# Minibinder variants against a shikimate kinase

Target, shikimate kinase from Flavobacteriaceae: MKIFLLGYMGSGKSTVGRLLAEQLSFEFLDLDQAIELQENIPVSTIFQKKGELYFRKQERKLLEWIIAKDKAVISLGGGTPCYGDNLDLIKDAKDSKTVYLKMSVQQLTDRLEKEKEQRPLISHLDKKEELEEFIRKHLFERGFYYSQSELIINCDNKKPQEIVDEIVAGL

Starting binder: EPLPPESNKPLSPDKILILILMQTAIGRVGDRIKADGGKSQALIRLHAAMERRLEWLKRYLQQ

The structures and binding effects described here are all computed predictions rather than measurements.

## The polar patch around target Arg18

What does p.Asp31Trp, in the binder's first helix, do to the starting design?

Prediction: Computed binding goes down. Binder Asp31 forms a hydrogen bond with target Thr15 and a salt bridge with target Arg18, and a bulky, neutral tryptophan probably cannot stand in for it. The variant has no reliable modelled placement, so its contacts are unknown. The starting design remains the parent, the design on which the next swaps are made.

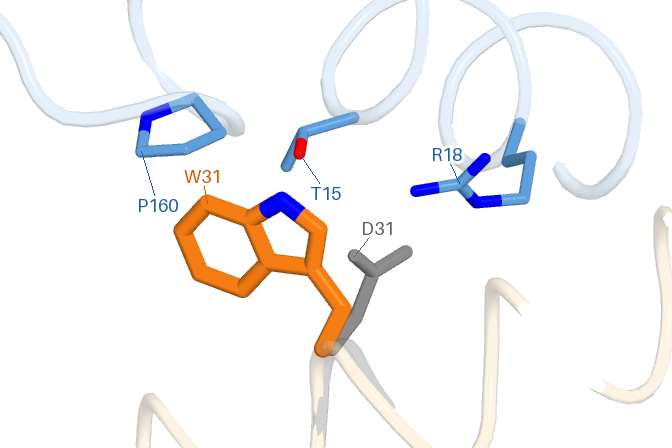
The p.Asp31Trp variant laid onto the parent's pose, with the old side chain gray, the new one orange, and target Thr15, Arg18 and Pro160 blue. Here and below, any dashes link polar atoms that lie close in one sampled model; the description keeps to bonds found in a majority of the models.

How do p.Gln23Ala and p.Arg28Tyr, in the same helix, fare together?

Prediction: Predicted binding is essentially unchanged, and the parent stays. Binder Ala23 still meets target Gln33 but no longer reaches Leu37. Binder Tyr28 lies against target Arg18 and hydrogen bonds to its backbone, giving up the arginine's contact with target Glu22. Binder Thr24 also loses its hydrogen bond to the backbone of target Phe28, so gains and losses may cancel.

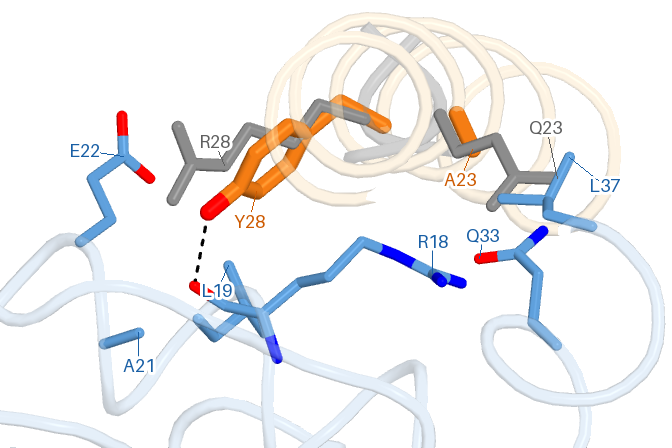
The p.Arg28Tyr and p.Gln23Ala swaps beside target Arg18, Glu22, Gln33 and Leu37.

## The flanks at target Trp65, Asn40 and Glu27

What follows from pairing p.Leu17Met in the first helix with p.Gln62Arg in the second?

Prediction: The pair is predicted to boost binding, and this variant becomes the parent. Binder Met17 rests on target Trp65, as leucine does. Where binder Gln62 only grazes target Asn40, the longer arginine lies against it and donates a hydrogen bond to the backbone of target Leu37. Elsewhere, binder Gln23 gains a hydrogen bond to target Gln33, while binder Thr24 loses contact with target Arg18 and Phe28. Neither swap can be credited alone.

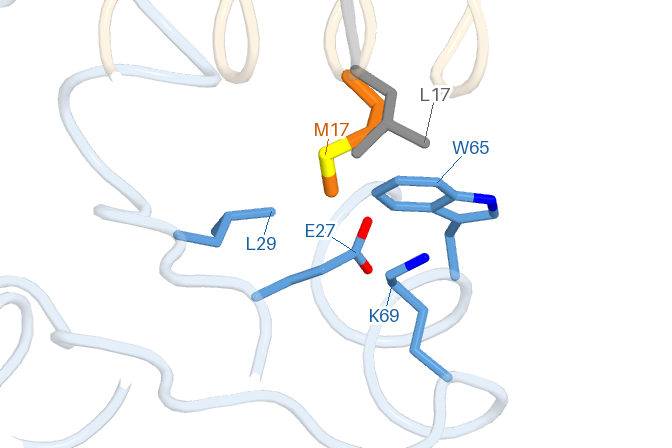
The p.Leu17Met swap among target Glu27, Leu29, Trp65 and Lys69.

What happens with p.Met17Tyr and p.Leu21Asn, a helical turn apart?

Prediction: The variant is about level with the parent by the score, so neither swap is kept. Binder Tyr17 maintains the contact with target Trp65 and adds a hydrogen bond to target Glu27. Neither leucine nor asparagine at binder position 21 has a lasting partner. Losses elsewhere, including the hydrogen bond from binder Gln23 to target Gln33, may offset the gain.

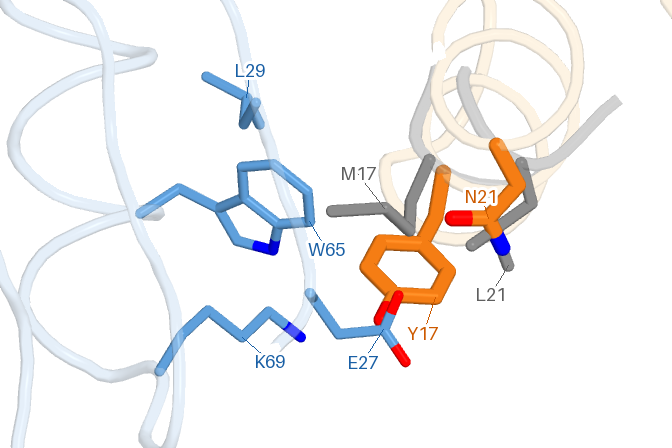
The p.Met17Tyr and p.Leu21Asn swaps with target Glu27, Leu29, Trp65 and Lys69.

Does reversing a charge in the second helix, with p.Lys58Glu, matter?

Prediction: Computed binding holds about steady, and the parent keeps lysine. Binder Lys58 only brushes target Leu37, and glutamate makes similarly faint contact with target Asn40. The position seems too loosely engaged for its charge to count.

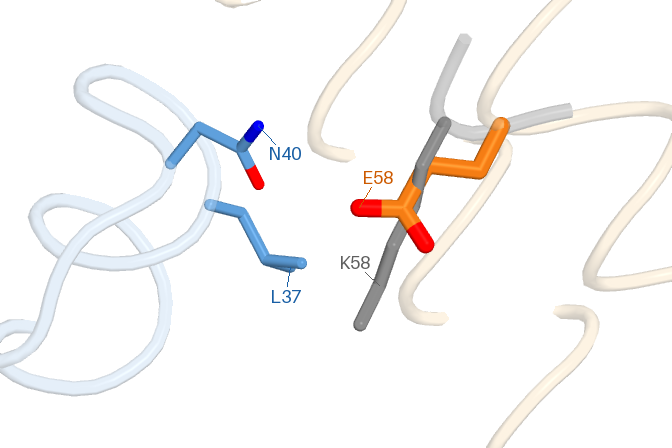
The p.Lys58Glu swap near target Leu37 and Asn40.

What is the effect of p.Leu11Pro, in the binder's opening loop, with p.Asp14His in the first helix?

Prediction: Predicted binding is reduced, and both swaps are dropped. Binder Pro11 sits against target Gln38, which leucine only skims, and binder position 14 hardly reaches target Trp65 with either side chain. The contacts do not explain the decline.

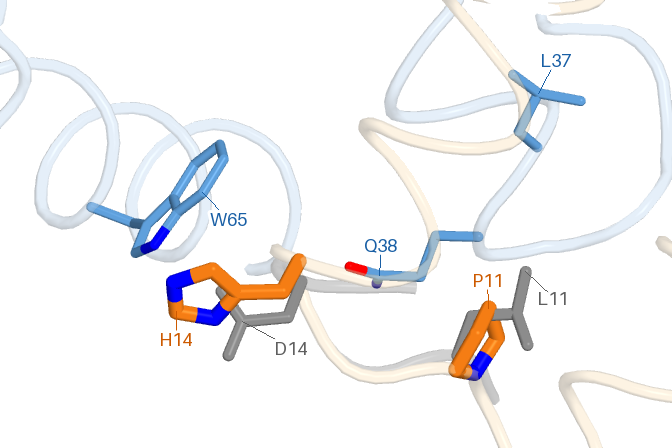
The p.Leu11Pro and p.Asp14His swaps with target Leu37, Gln38 and Trp65.

How does the first helix take a positive charge, through p.Leu21Arg?

Prediction: Computed binding goes up, and Arg21 is carried forward. Binder Leu21 has no consistent contact with the target, whereas arginine reaches target Glu27 and forms a salt bridge. Binder Pro10 and Leu11 also gain contacts with target Gln38, but the new charge pair is the most direct explanation.

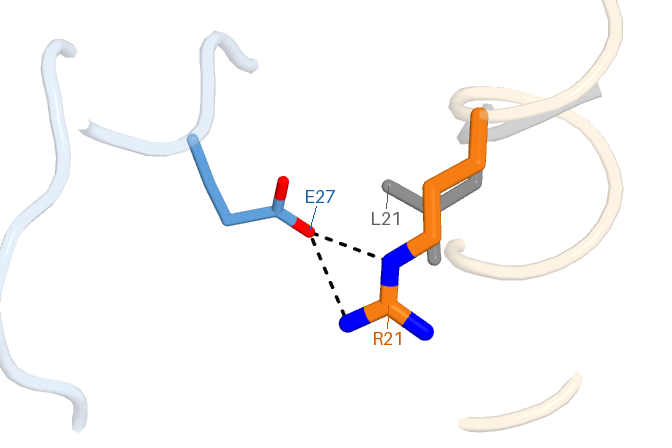
The p.Leu21Arg swap and target Glu27.

And a negative charge at the same place, through p.Arg21Glu?

Prediction: This swap is predicted to diminish binding, so arginine stays. The salt bridge gives way to a pair of nearby negative charges, binder Glu21 and target Glu27, and the loop contacts just gained with target Gln38 disappear. Taken with the leucine and asparagine results, this suggests that the position rewards positive charge rather than polarity in general.

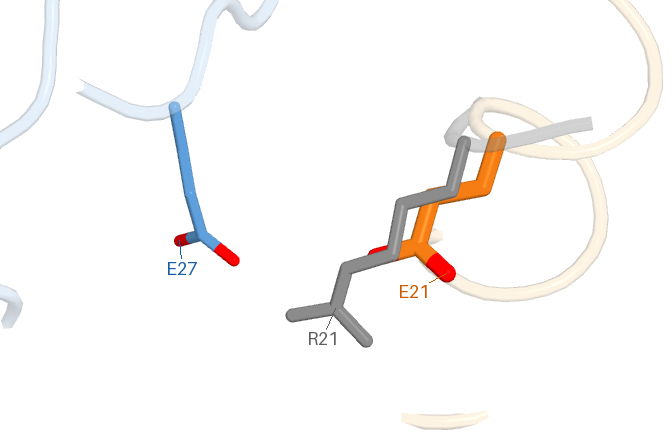
The p.Arg21Glu swap next to target Glu27.

## The hydrophobic face around target Leu37 and its borders

What comes of exchanging one isomer for another in the first helix, with p.Ile16Leu?

Prediction: Predicted binding is greatly improved, making this variant the parent. Binder Ile16 touches target Ala34, Leu37 and Gln38; leucine keeps the latter two and trades Ala34 for Trp65. Binder Ile20 now meets target Trp65 too, and binder Gln23 and Thr24 settle against target Gln33 and Arg18, respectively. Isoleucine branches at the beta carbon, next to the backbone, while leucine branches farther out and generally suits helices better. That may let the whole helix seat more closely.

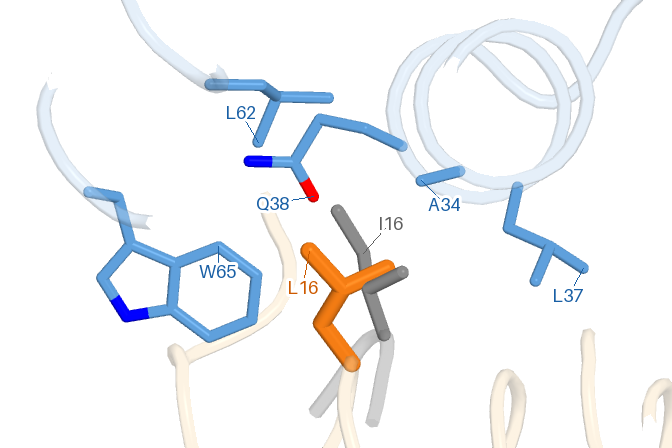
The p.Ile16Leu swap among target Ala34, Leu37, Gln38, Leu62 and Trp65.

What about the opposite exchange one turn along, p.Leu19Ile?

Prediction: Computed binding goes down sharply, and leucine is retained. Both side chains touch target Leu37, but with isoleucine, binder Leu16 and Ile20 lose target Trp65, and binder Gln23 no longer rests against target Gln33. Branching beside the backbone plausibly disturbs how the helix sits, so the cost shows up at neighbouring positions.

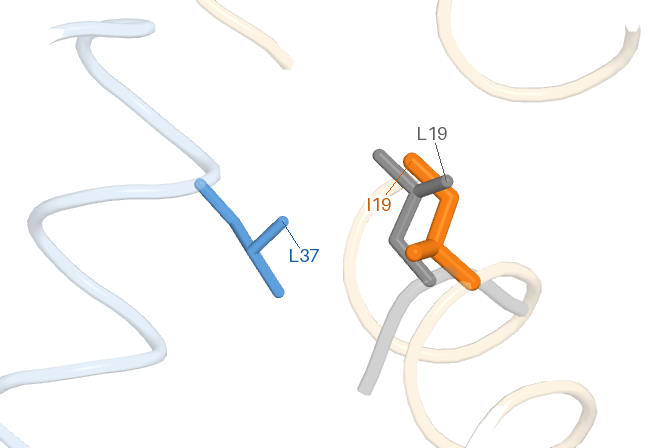
The p.Leu19Ile swap beside target Leu37.

How does the unbranched side chain introduced by p.Leu16Met compare?

Prediction: There is little change in predicted binding, and Leu16 remains. Binder Met16 touches target Ala34, Leu37 and Gln38, the same partners as isoleucine, and lacks leucine's contact with target Trp65. That contact is therefore unlikely to explain leucine's advantage over isoleucine. The absence of beta branching fits all three residues better.

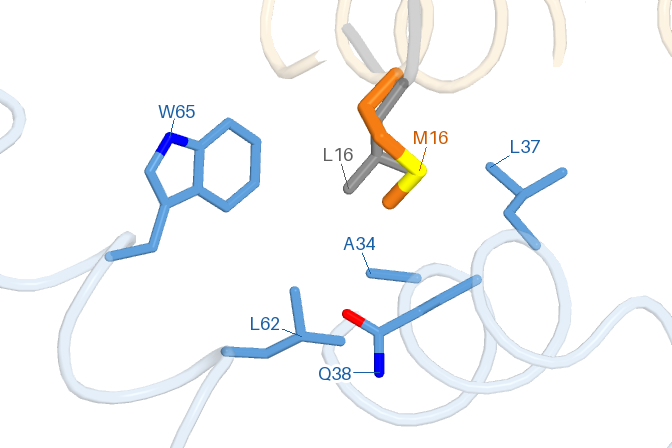
The p.Leu16Met swap with target Ala34, Leu37, Gln38, Leu62 and Trp65.

Near the end of the second helix, what does p.Arg62Lys do?

Prediction: Variant and parent are roughly tied by the score, and the parent is kept. Like arginine, binder Lys62 hydrogen bonds to the backbone of target Leu37 and Gln38 and lies alongside target Asn40. It adds a hydrogen bond to that asparagine without evident benefit. Either long, positive side chain appears to suit these backbone carbonyls at the end of a target helix.

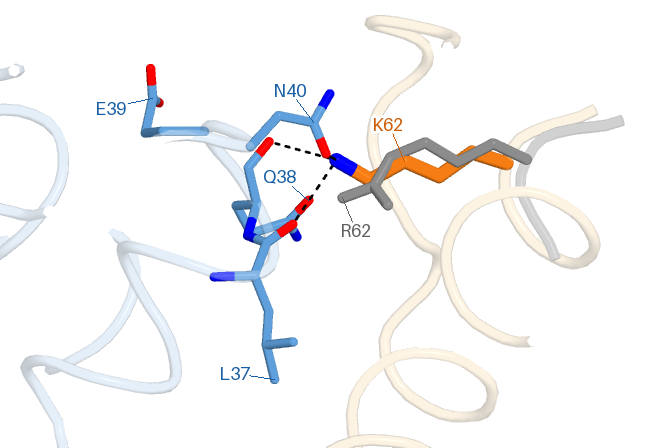
The p.Arg62Lys swap near target Leu37, Gln38, Glu39 and Asn40.

How do p.Leu11Ile in the loop and p.Ile20Phe in the first helix perform as a pair?

Prediction: The variant is far inferior by the score and is set aside. Binder Ile11 has only glancing contact with target Gln38, where leucine now sits snugly. Binder Phe20 keeps isoleucine's partners, target Leu29, Ala34 and Trp65, and adds Leu37, but binder Leu16 loses target Trp65. The ring may crowd this surface, although the loop swap could also be responsible.

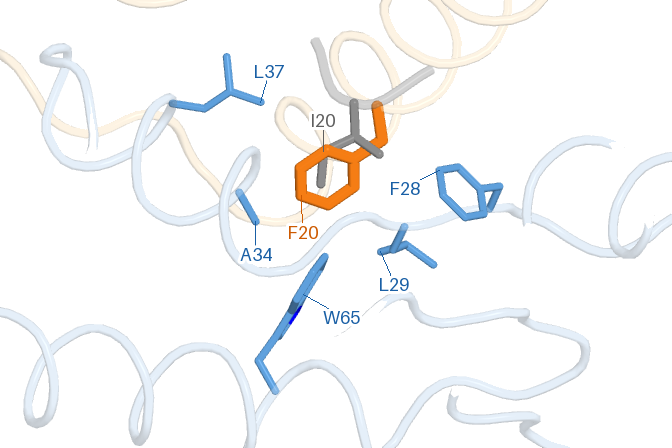
The p.Ile20Phe swap among target Phe28, Leu29, Ala34, Leu37 and Trp65.

What happens when p.Arg62Leu puts a nonpolar residue near the binder's C terminus?

Prediction: Predicted binding is reduced, so the parent keeps Arg62. The binder's new leucine still touches target Asn40, but its side chain cannot hydrogen bond to the backbone of target Leu37 and Gln38. Binder Leu16 loses contact with those two residues as well. Since lysine preserves the bonds and is tolerated, their loss is the likely cause.

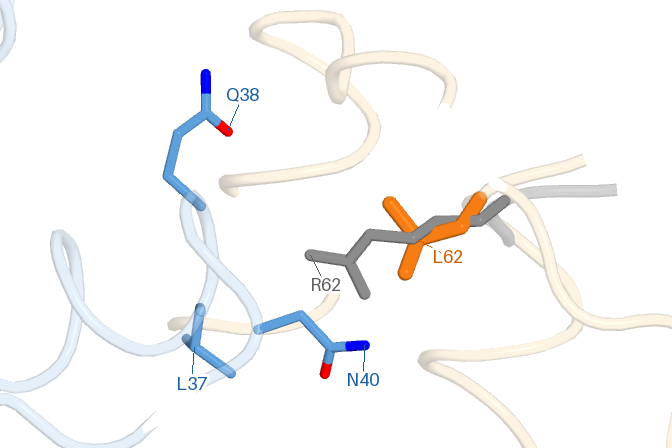
The p.Arg62Leu swap with target Leu37, Gln38 and Asn40.

## The rim near target Glu22 and Gln33

What results from combining p.Pro13Tyr and p.Arg28Glu, far apart on the first helix?

Prediction: Computed binding stays much the same, and neither swap is adopted. Binder Tyr13 leans on target Trp65 as proline does. Binder Glu28 still touches target Arg18, but loses the hydrogen bond to its backbone and brings a like charge close to target Glu22. Either that repulsion matters little here or the tyrosine compensates.

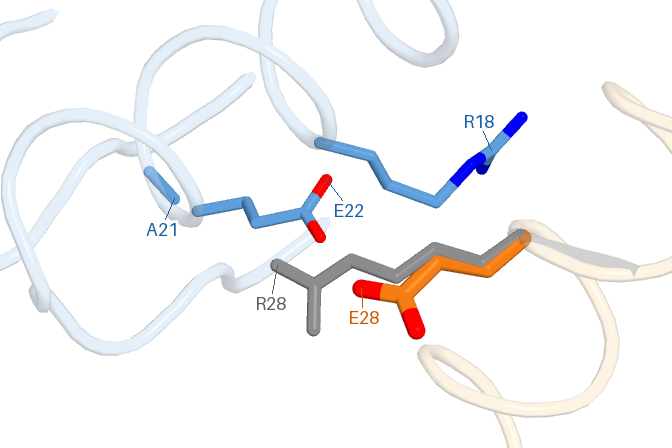
The p.Arg28Glu swap beside target Arg18, Ala21 and Glu22.

Does p.Gln23His, midway along the first helix, make a difference?

Prediction: Predicted binding is practically unchanged, and glutamine stays. Binder Gln23 lies against target Gln33 and Leu37, while histidine keeps only Gln33 and hydrogen bonds to it. Together with the earlier alanine variant, this points to a tolerant position.

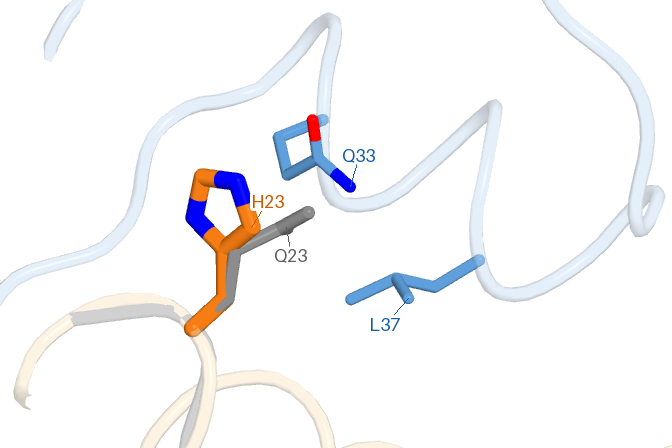
The p.Gln23His swap with target Gln33 and Leu37.

## The whole interface

The best design overall carries p.Ile16Leu, p.Leu17Met, p.Leu21Arg and p.Gln62Arg. It is far superior to the starting design by the score, and its interface is predicted with confidence.

Final binder: EPLPPESNKPLSPDKLMILIRMQTAIGRVGDRIKADGGKSQALIRLHAAMERRLEWLKRYLRQ

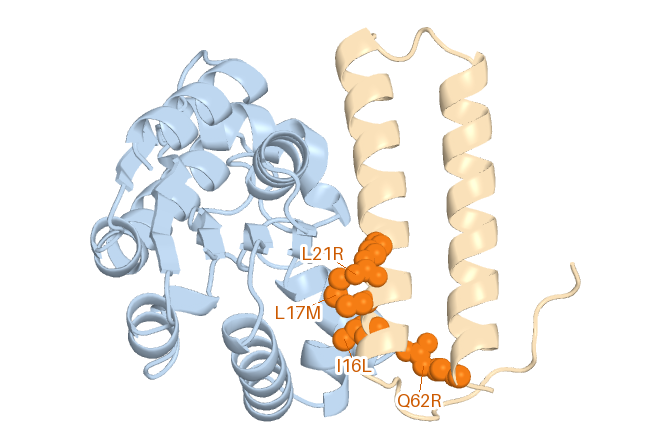
The final complex, with the target pale blue, the binder pale orange and the side chains that differ from the start as orange spheres.

The predictions favor a binder helix that lays aliphatic side chains over target Leu29, Ala34, Leu37 and Trp65. Shape matters on this face: binder position 16 prefers leucine or methionine, and position 19 leucine. Binder Ile20 fills the middle, while Pro13 and Met17 help cover target Trp65.

Around that core, they favor matched polar groups: arginine at binder position 21 for target Glu27, aspartate at 31 for target Thr15 and Arg18, and arginine or lysine at 62 for the backbone of target Leu37 and Gln38. Binder positions 23, 28 and 58 appear more forgiving.

The binder residues to avoid, by these predictions, are isoleucine at 16 or 19, glutamate at 21, tryptophan at 31 and leucine at 62. Binder Pro11 with His14 and Ile11 with Phe20 are also disfavored, though the evidence applies only to each pair as a whole.